The starting design is a 92-residue minibinder that lays two helices against a MarR family transcriptional regulator from Bacillales. All structures and outcomes here come from computation, and none has been measured.

Target sequence: MSKNEEYKNGELTMDQHTAMKMSTGYLLSRAGRIIHEKFEKAIEPMGIRARHFGLLINLRSYGFLSQSEAAQKMSIDKSTIVAIVDDLEKWHLVERKRNAKDRRLYDLTLTEEGIKKLHDVINFVEESEWLKALNKEENEQLNKLLSRLLFGPNGLLSNP

Starting binder: GLTPAEIRRRIRALQARLRATRRAKRALEARVRREQARNNRQVDNADQLSPEARSRMRARILDQSVRNQEALFVLTDEIWRVMYLISLLALQ

This is the structural model for those sequences.
């Protein structure tokens, strides 16, 4: 197909590169959904939900977050973040401290028990059957590609 | 193999499915926003509840959040699947 025909026939310019990008989008969407479903089921005996684990990961990454910051990073609403924080505080995995400058705000941090729980879940997930389809080197390569896609130059999330 | 007319017909059918699935996703998103607004009011008034009632309310809110996320994932997955199928037919 000539370059002129490719541009003139927009719908008909679904060349191999465009089809590959659609395949990538479909594969990522399906893999993400199935991994999430398997993760949620797999961690159920550990006494927390995937949403709880998501907050633990964010707190580990950022050190501390306000509730509103955590909700924003997790793309969840106020009622959901409140429910998550209340459960985690009840289980002594997270501490809630009033912000020194604004008493209406809370800063959230991991406890020692929260860090241990996070590590226990991570170790469990590393032994998951779905990750065993790829060897260690392949998993590392996939992580590098996905990180570049999301966070690299011209990445999907490069403009915070 | 499929004739050009058959390919065009299948693409048009998939495009119609894509539009319908996108409408369904937007409708679900609107319903989720209304549900979240209701849940926010319940959370704001939670001090009036017993500890047991608060625990049940929070469990319900978390269960709703998970079910809503799964439903949105299914619709998003279908959108991508349909776009992928269209791209394959366009290569014919």
């Amino acid at each position: 197909m000539s370059k002129n025909e490719e541009y003139k026939n927009g719908e008909l310019t679904m060349d191999q590169h465009t089809a590959m990008k659609m395949s990538t989008g479909y594969l990522l969407s399906r893999a993400g959904r199935i991994i999430h479903e398997k993760f949620e089921k797999a961690i159920e005996p550990m006494g927390i939900r995937a949403r709880h684990f998501g907050l633990l990961i964010n707190l580990r990454s950022y050190g501390f977050l306000s509730q509103s910051e955590a909700a924003q990073k997790m793309s969840i609403d106020k009622s959901t973040i409140v429910a998550i924080v209340d459960d985690l505080e009840k289980w002594h995995l997270v501490e809630r401290k009033r912000n020194a400058k604004d008493r209406r705000l809370y800063d959230l941090t991991l406890t020692e028990e929260g860090i241990k729980k996070l590590h226990d879940v991570i170790n469990f997930v590393e032994e998951s059957e779905w990750l065993k389809a790829l060897n260690k080197e392949e998993n590392e390569q996939l992580n590098k590609l996905l990180s570049r896609l999301l966070f690299g130059p011209n990445g999907l999330l490069s403009n915070p | 193999g499929l004739t050009p007319a058959e390919i065009r017909r299948r693409i048009r059918a998939l495009q119609a499915r894509l539009r319908a699935t996108r409408r369904a996703k937007r409708a679900l998103e609107a319903r989720v926003r209304r549900e979240q607004a209701r849940n926010n009011r319940q959370v704001d008034n939670a001090d009036q509840l017993s500890p047991e009632a608060r625990s049940r309310m929070r469990a319900r809110i978390l269960d709703q959040s998970v079910r809503n996320q799964e439903a949105l994932f299914v619709l998003t997955d279908e959108i991508w699947r349909v776009m992928y199928l269209i791209s394959l037919l366009a290569l014919q």

The binder's first helix meets the target around Asp77, Lys78 and Ser79. Its second helix supplies most of the interface, running from target Asp86 past Arg49 and Arg33 to Tyr26 and Met22. Each design is compared with the reference, the best so far, which is initially this binder.

## Design 1: Tyr84→Phe, Leu91→Ala

Binder Tyr84 rests on target Ser23 and Tyr26, and binder Leu91 on target Gln16 and Ala19. What does trimming both do?

Prediction: Binding is essentially unchanged, and the reference stays. Phe84 keeps the ring's contacts and adds target Met22, while Ala91 meets target Asp15 and Gln16. The hydroxyl appears dispensable.

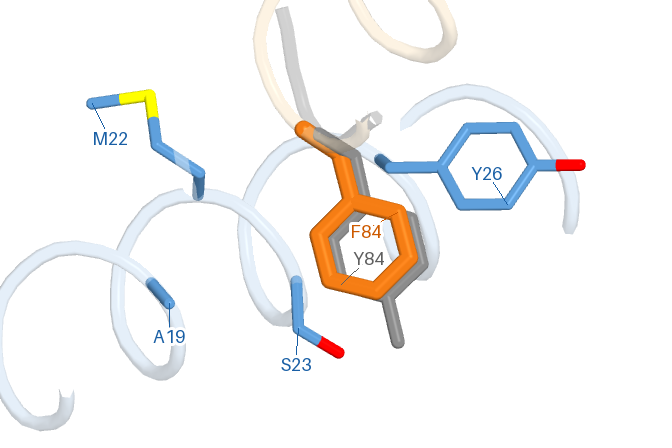
Tyr84→Phe, with the old side chain gray, the new one orange, and target Ala19, Met22, Ser23 and Tyr26 blue. Dashes in these pictures mark polar contacts in a single prediction; the description keeps to bonds found in a majority of the models.

## Design 2: Asn39→Phe, Ser87→Arg

Binder Asn39 only grazes target Ser79, while binder Ser87 sits against target Met14, Ala19 and Met22. How do larger side chains fare?

Prediction: The pair weakens binding and is dropped. Phe39 remains peripheral, and Arg87 finds no lasting partner. A long, charged side chain may fit poorly on this nonpolar patch.

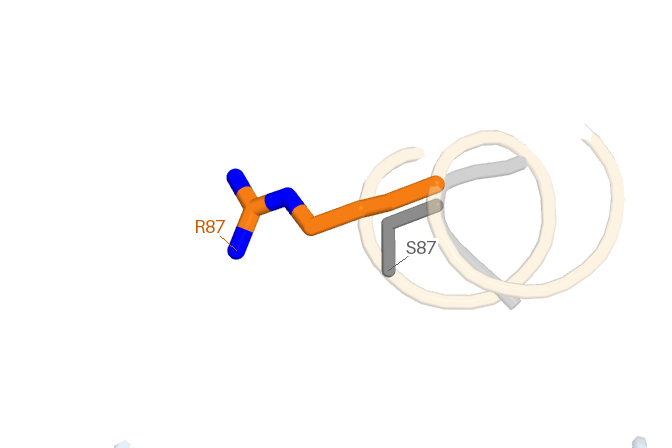
Ser87→Arg, with the old binder overlaid on the new pose and no target residue near enough to draw.

## Design 3: Asp44→Thr, Trp80→Met

Binder Asp44 forms a salt bridge with target Lys78, and binder Trp80 covers target Met22, Gly25, Tyr26 and Ser29. What follows from replacing them?

Prediction: Binding weakens, so the reference stands. Thr44 loses the bridge, and Met80 reaches only target Gly25 and Tyr26. Either the missing charge or the reduced coverage could be responsible.

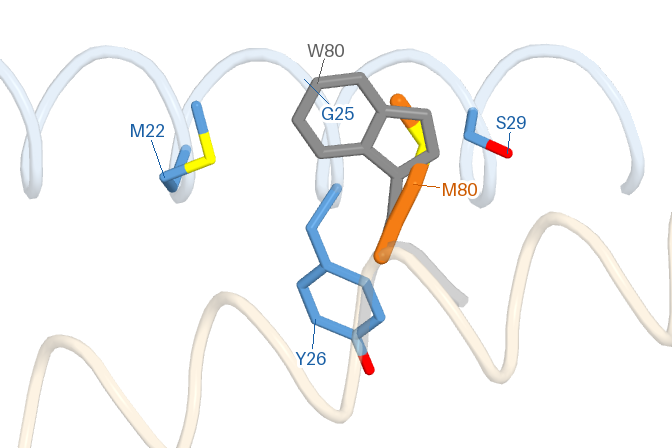
Trp80→Met beside target Met22, Gly25, Tyr26 and Ser29.

## Design 4: Arg81→His, Ala90→Glu

Binder Arg81 leans on target Tyr26, and binder Ala90 on target Met14. Does a shift toward negative charge matter?

Prediction: Together these strengthen binding, giving a new reference. His81 still meets target Tyr26, and Glu90 just brushes target Asp15. The contacts do not explain the gain.

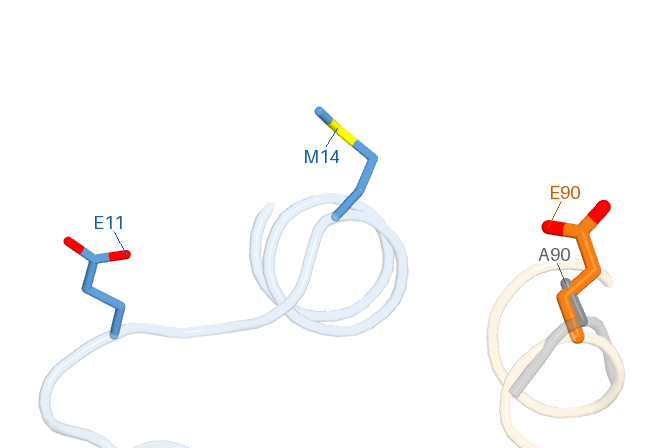
Ala90→Glu with target Glu11 and Met14.

## Design 5: Asn40→Asp, Leu62→Tyr

Binder Asn40 hydrogen-bonds to the backbone of target Ser79. Binder Leu62 lies loosely among target residues including Arg49, Arg51 and Ile84. What do an acid and a ring bring?

Prediction: They weaken binding greatly, and neither is kept. Tyr62 fits against target Arg49, Arg51, His52 and Ile84 and bonds to the Arg51 backbone, but Asp40 sits near target Asp77. Binder Arg58 also switches its salt bridge from target Asp86 to Asp87. Repulsion or a disturbed fit may outweigh the new contacts.

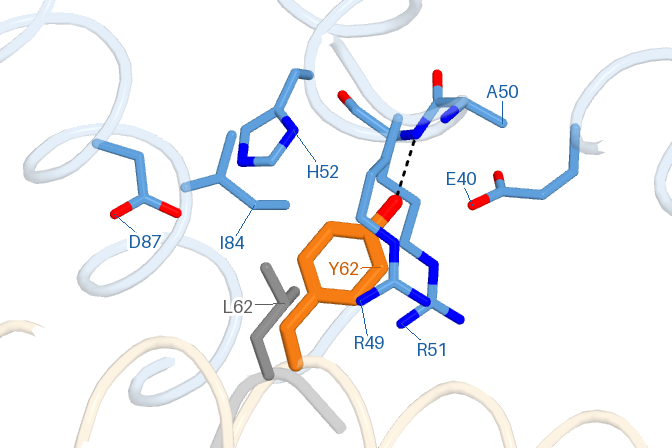
Leu62→Tyr among target Arg49, Arg51, His52 and Ile84.

## Design 6: Asp63→Tyr, Tyr84→Gln

Binder Asp63 pairs with target Arg49, while binder Tyr84 lies over target Met22, Ser23 and Tyr26. What if one position gains a ring and the other loses one?

Prediction: This weakens binding and is set aside. Gln84 keeps the same neighbours, whereas Tyr63 makes no stable contact. The lost salt bridge is a plausible cause, though glutamine may also pack less well.

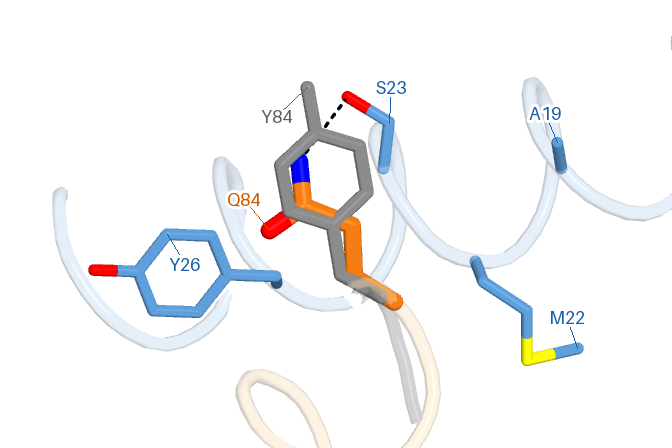
Tyr84→Gln beside target Ala19, Met22, Ser23 and Tyr26.

## Design 7: Gln36→Tyr, Gln69→Trp

Binder Gln36 hydrogen-bonds to target Asp77, and binder Gln69 skims target His36 and Arg51. How does the interface respond to aromatics here?

Prediction: Binding weakens sharply, and the reference holds. The binder cannot be placed reliably, so its new contacts are unknown. The rings may be too bulky.

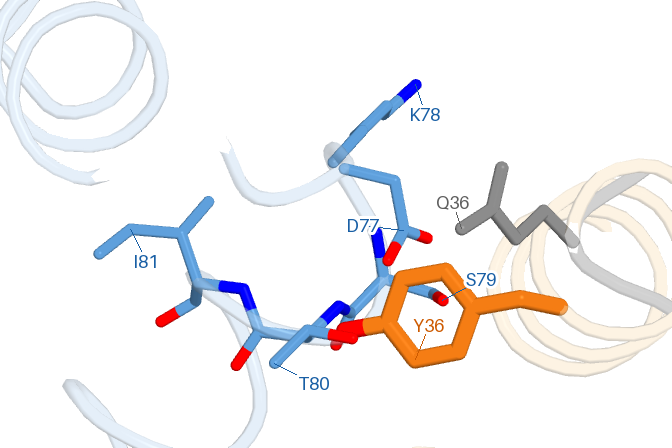
Gln36→Tyr overlaid on the earlier pose, near target Asp77, Lys78, Ser79, Thr80 and Ile81.

## Design 8: Ile61→Phe, Leu62→Gln

Binder Ile61 touches target Ser79, and binder Leu62 has light contacts around target Arg49 and Ile84. What happens when one grows and the other turns polar?

Prediction: The combination greatly weakens binding and is discarded. No dependable arrangement emerges, leaving crowding and lost nonpolar contact as guesses.

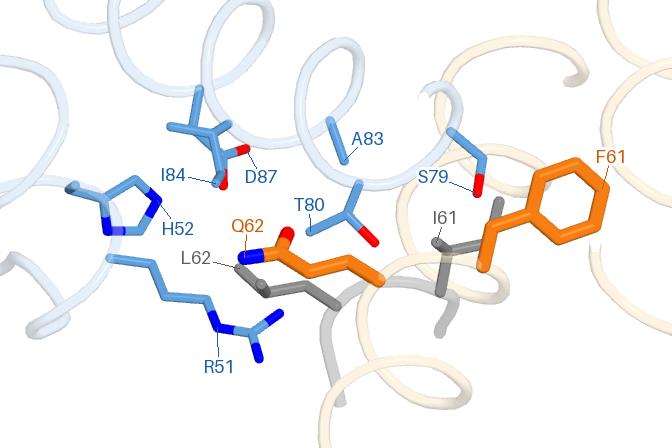
Ile61→Phe and Leu62→Gln with target residues including Arg51, Ser79, Ala83 and Ile84.

## Design 9: Val66→Asp, Phe73→Trp

Binder Val66 scarcely reaches target Arg49 and Arg51, while binder Phe73 rests on target Arg33 and His36. What comes of adding a charge and enlarging the ring?

Prediction: Binding strengthens, and both replacements join the reference. Asp66 forms a salt bridge with target Arg49, despite nearby target Glu40. Trp73 keeps the ring's contacts, adds target Gly32 and hydrogen-bonds to the backbone of target Ser29. Both the charge pairing and the indole NH, which phenylalanine lacks, could contribute.

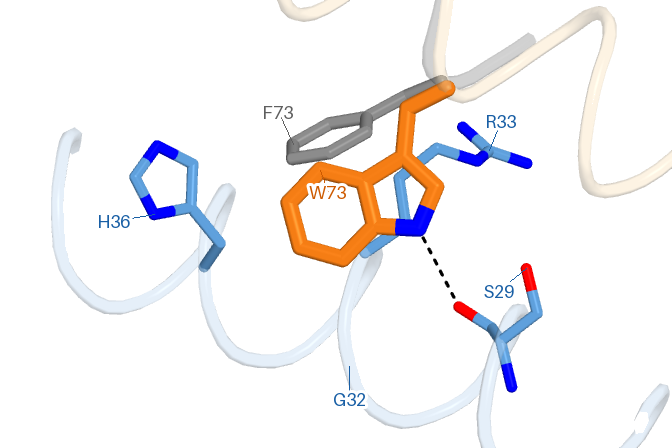
Phe73→Trp against target Ser29, Gly32, Arg33 and His36.

## Design 10: Gln36→Glu, Gln42→Arg

Binder Gln36 donates a hydrogen bond to target Asp77, and binder Gln42 has no regular target partner. Does charging them make a difference?

Prediction: Binding stays about level, and the reference is retained. Glu36 still touches target Asp77, now acid against acid and without the hydrogen bond, while Arg42 stays free. That bond probably contributes little.

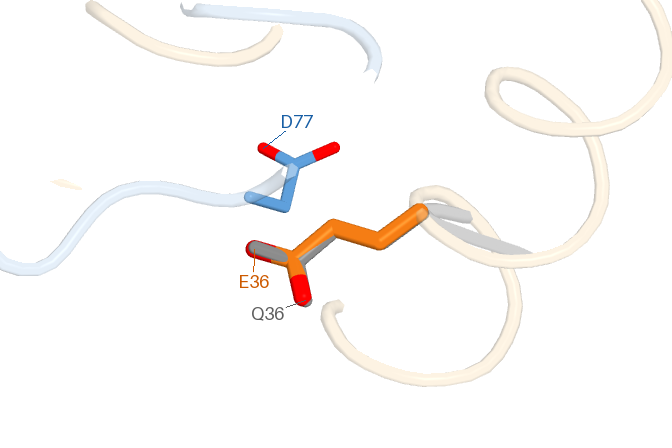
Gln36→Glu next to target Asp77.

## Design 11: Asn40→Gln, Leu62→Tyr

Binder Asn40 contacts target Lys78 and Ser79, and binder Leu62 now nestles against target Arg49, Ala83 and Ile84. How does tyrosine fare with a neutral companion?

Prediction: The design weakens binding and is left behind. Gln40 keeps the bond to the target Ser79 backbone and Tyr62 repeats its earlier contacts, but binder Asp44 loses its bridge to target Lys78. Tyrosine is suspect, although both designs containing it also replace Asn40.

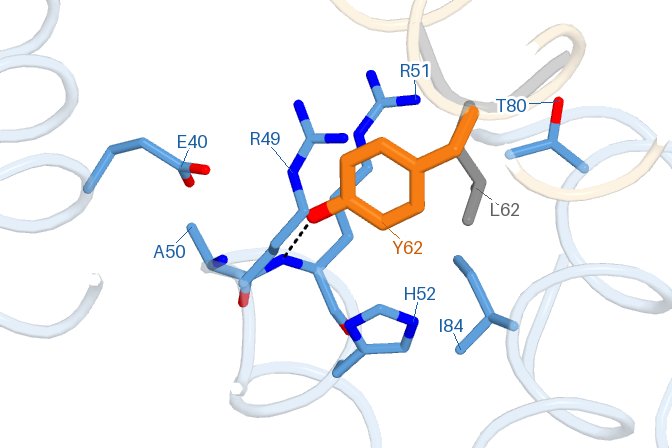
Leu62→Tyr amid target Arg49, Arg51, His52, Thr80 and Ile84.

## Design 12: Val43→Glu, Leu91→Ala

Binder Val43 touches target Ser79 and Val82, and binder Leu91 meets target Asp15, Gln16 and Ala19. Which way does this pair move binding?

Prediction: It strengthens binding and becomes the reference. Glu43 retains target Val82, and Ala91 retains target Asp15 and Gln16. Elsewhere, binder Ser55 gains a hydrogen bond to target Lys90, and binder Ser87 reaches target Thr18. The binder may settle better overall, but neither replacement is tested alone.

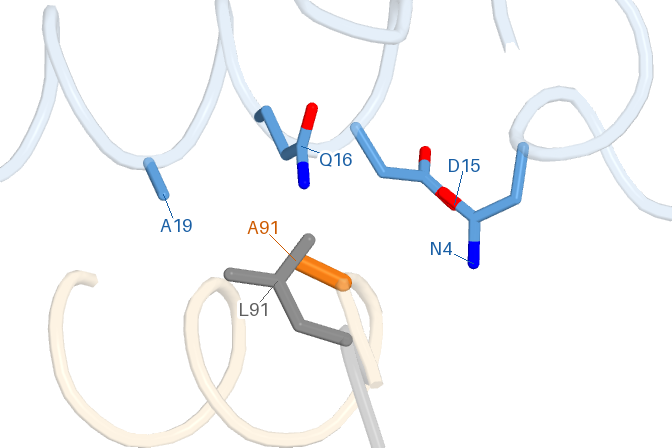
Leu91→Ala near target Asn4, Asp15, Gln16 and Ala19.

## Design 13: Ser55→Asn, Ala91→Gln

Binder Ser55 bonds to target Lys90, while binder Ala91 sits by target Asp15 and Gln16. What do amides offer?

Prediction: Binding hardly changes, so neither is adopted. Asn55 preserves the hydrogen bond, and Gln91 trades target Asp15 for Ala19, apparently an even exchange.

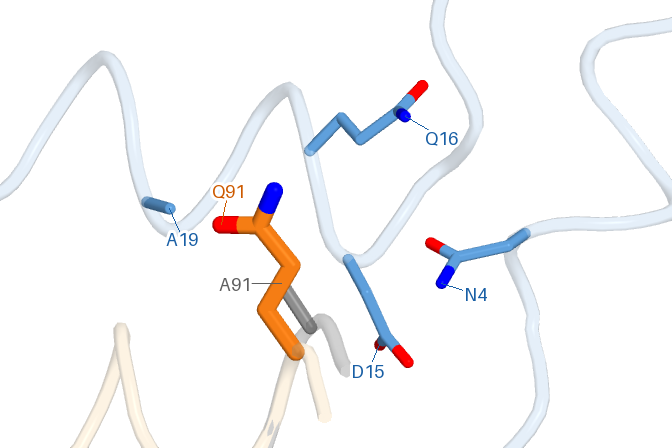
Ala91→Gln near target Asn4, Asp15, Gln16 and Ala19.

## Design 14: Gln36→Arg, Glu43→His

Binder Gln36 lies against target Asp77, and binder Glu43 against target Val82. What if the first helix becomes more positive?

Prediction: Binding weakens, leaving the reference in place. Arg36 gains a salt bridge to target Asp77 and His43 adds target Lys78, but binder Ser55 and Ser65 lose their hydrogen bonds to target Lys90 and Thr80. Local gains may come at the expense of the wider fit.

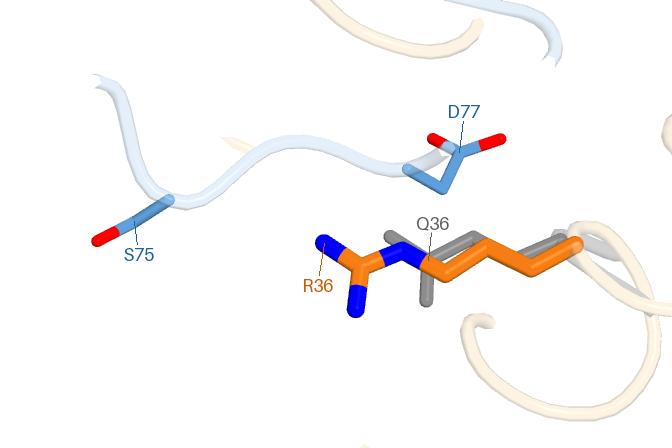
Gln36→Arg with target Ser75 and Asp77.

## Design 15: Val74→Ile, Gln92→Arg

Binder Val74 touches target Arg33, and the binder's terminal Gln92 has no persistent contact. Does extra reach matter?

Prediction: Binding is much the same, and the reference remains. Ile74 still meets target Arg33, and the Arg92 backbone bonds to target Lys3. Binder Glu70 loses its bridge to target Arg33, perhaps offsetting any gain.

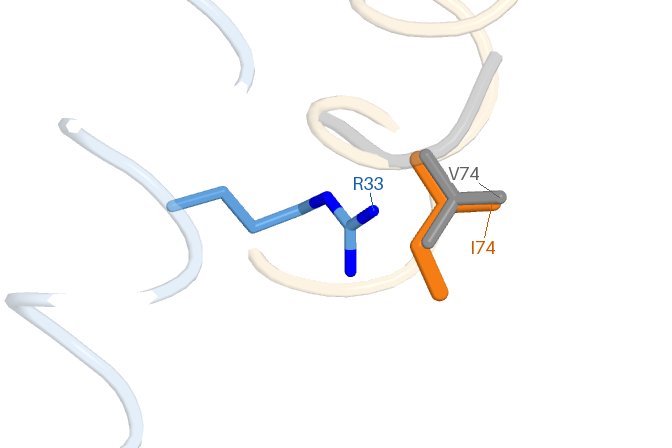
Val74→Ile beside target Arg33.

## What the target wants

The best overall is design 12, carrying Val43→Glu, Val66→Asp, Phe73→Trp, Arg81→His, Ala90→Glu and Leu91→Ala. Together they are predicted to strengthen binding greatly over the start.

Final binder: GLTPAEIRRRIRALQARLRATRRAKRALEARVRREQARNNRQEDNADQLSPEARSRMRARILDQSDRNQEALWVLTDEIWHVMYLISLLEAQ

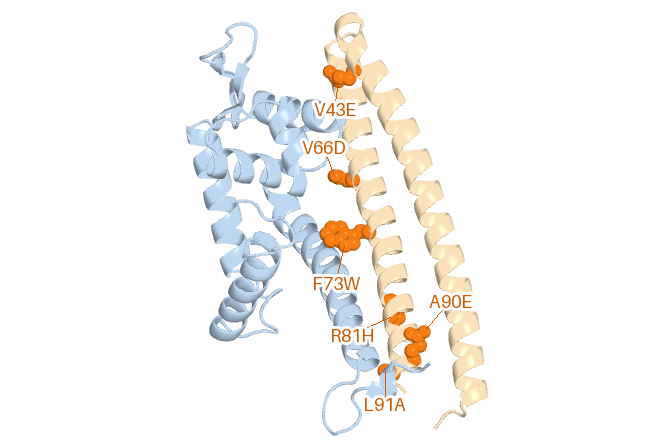
The final complex, with the target pale blue, the binder pale orange and the replaced side chains as orange spheres.

The predictions favor broad rings along the target helix from Met22 to His36: tryptophan at binder positions 73 and 80, and tyrosine or phenylalanine at 84, with a small residue at 87. They also favor acids facing the target's basic residues. Binder Asp44 pairs with target Lys78, binder Asp63 and Asp66 with target Arg49, and binder Glu70 and Asp77 with target Arg33.

The preferred binder keeps Asn40, Ile61 and Leu62, while position 91 tolerates several side chains. Since replacements come in pairs, individual preferences remain inferences. With that caution, the predictions favor avoiding aromatics at binder positions 61 and 62 or at 36 and 69 together, arginine at 87, and the loss of the acids at 44 and 63.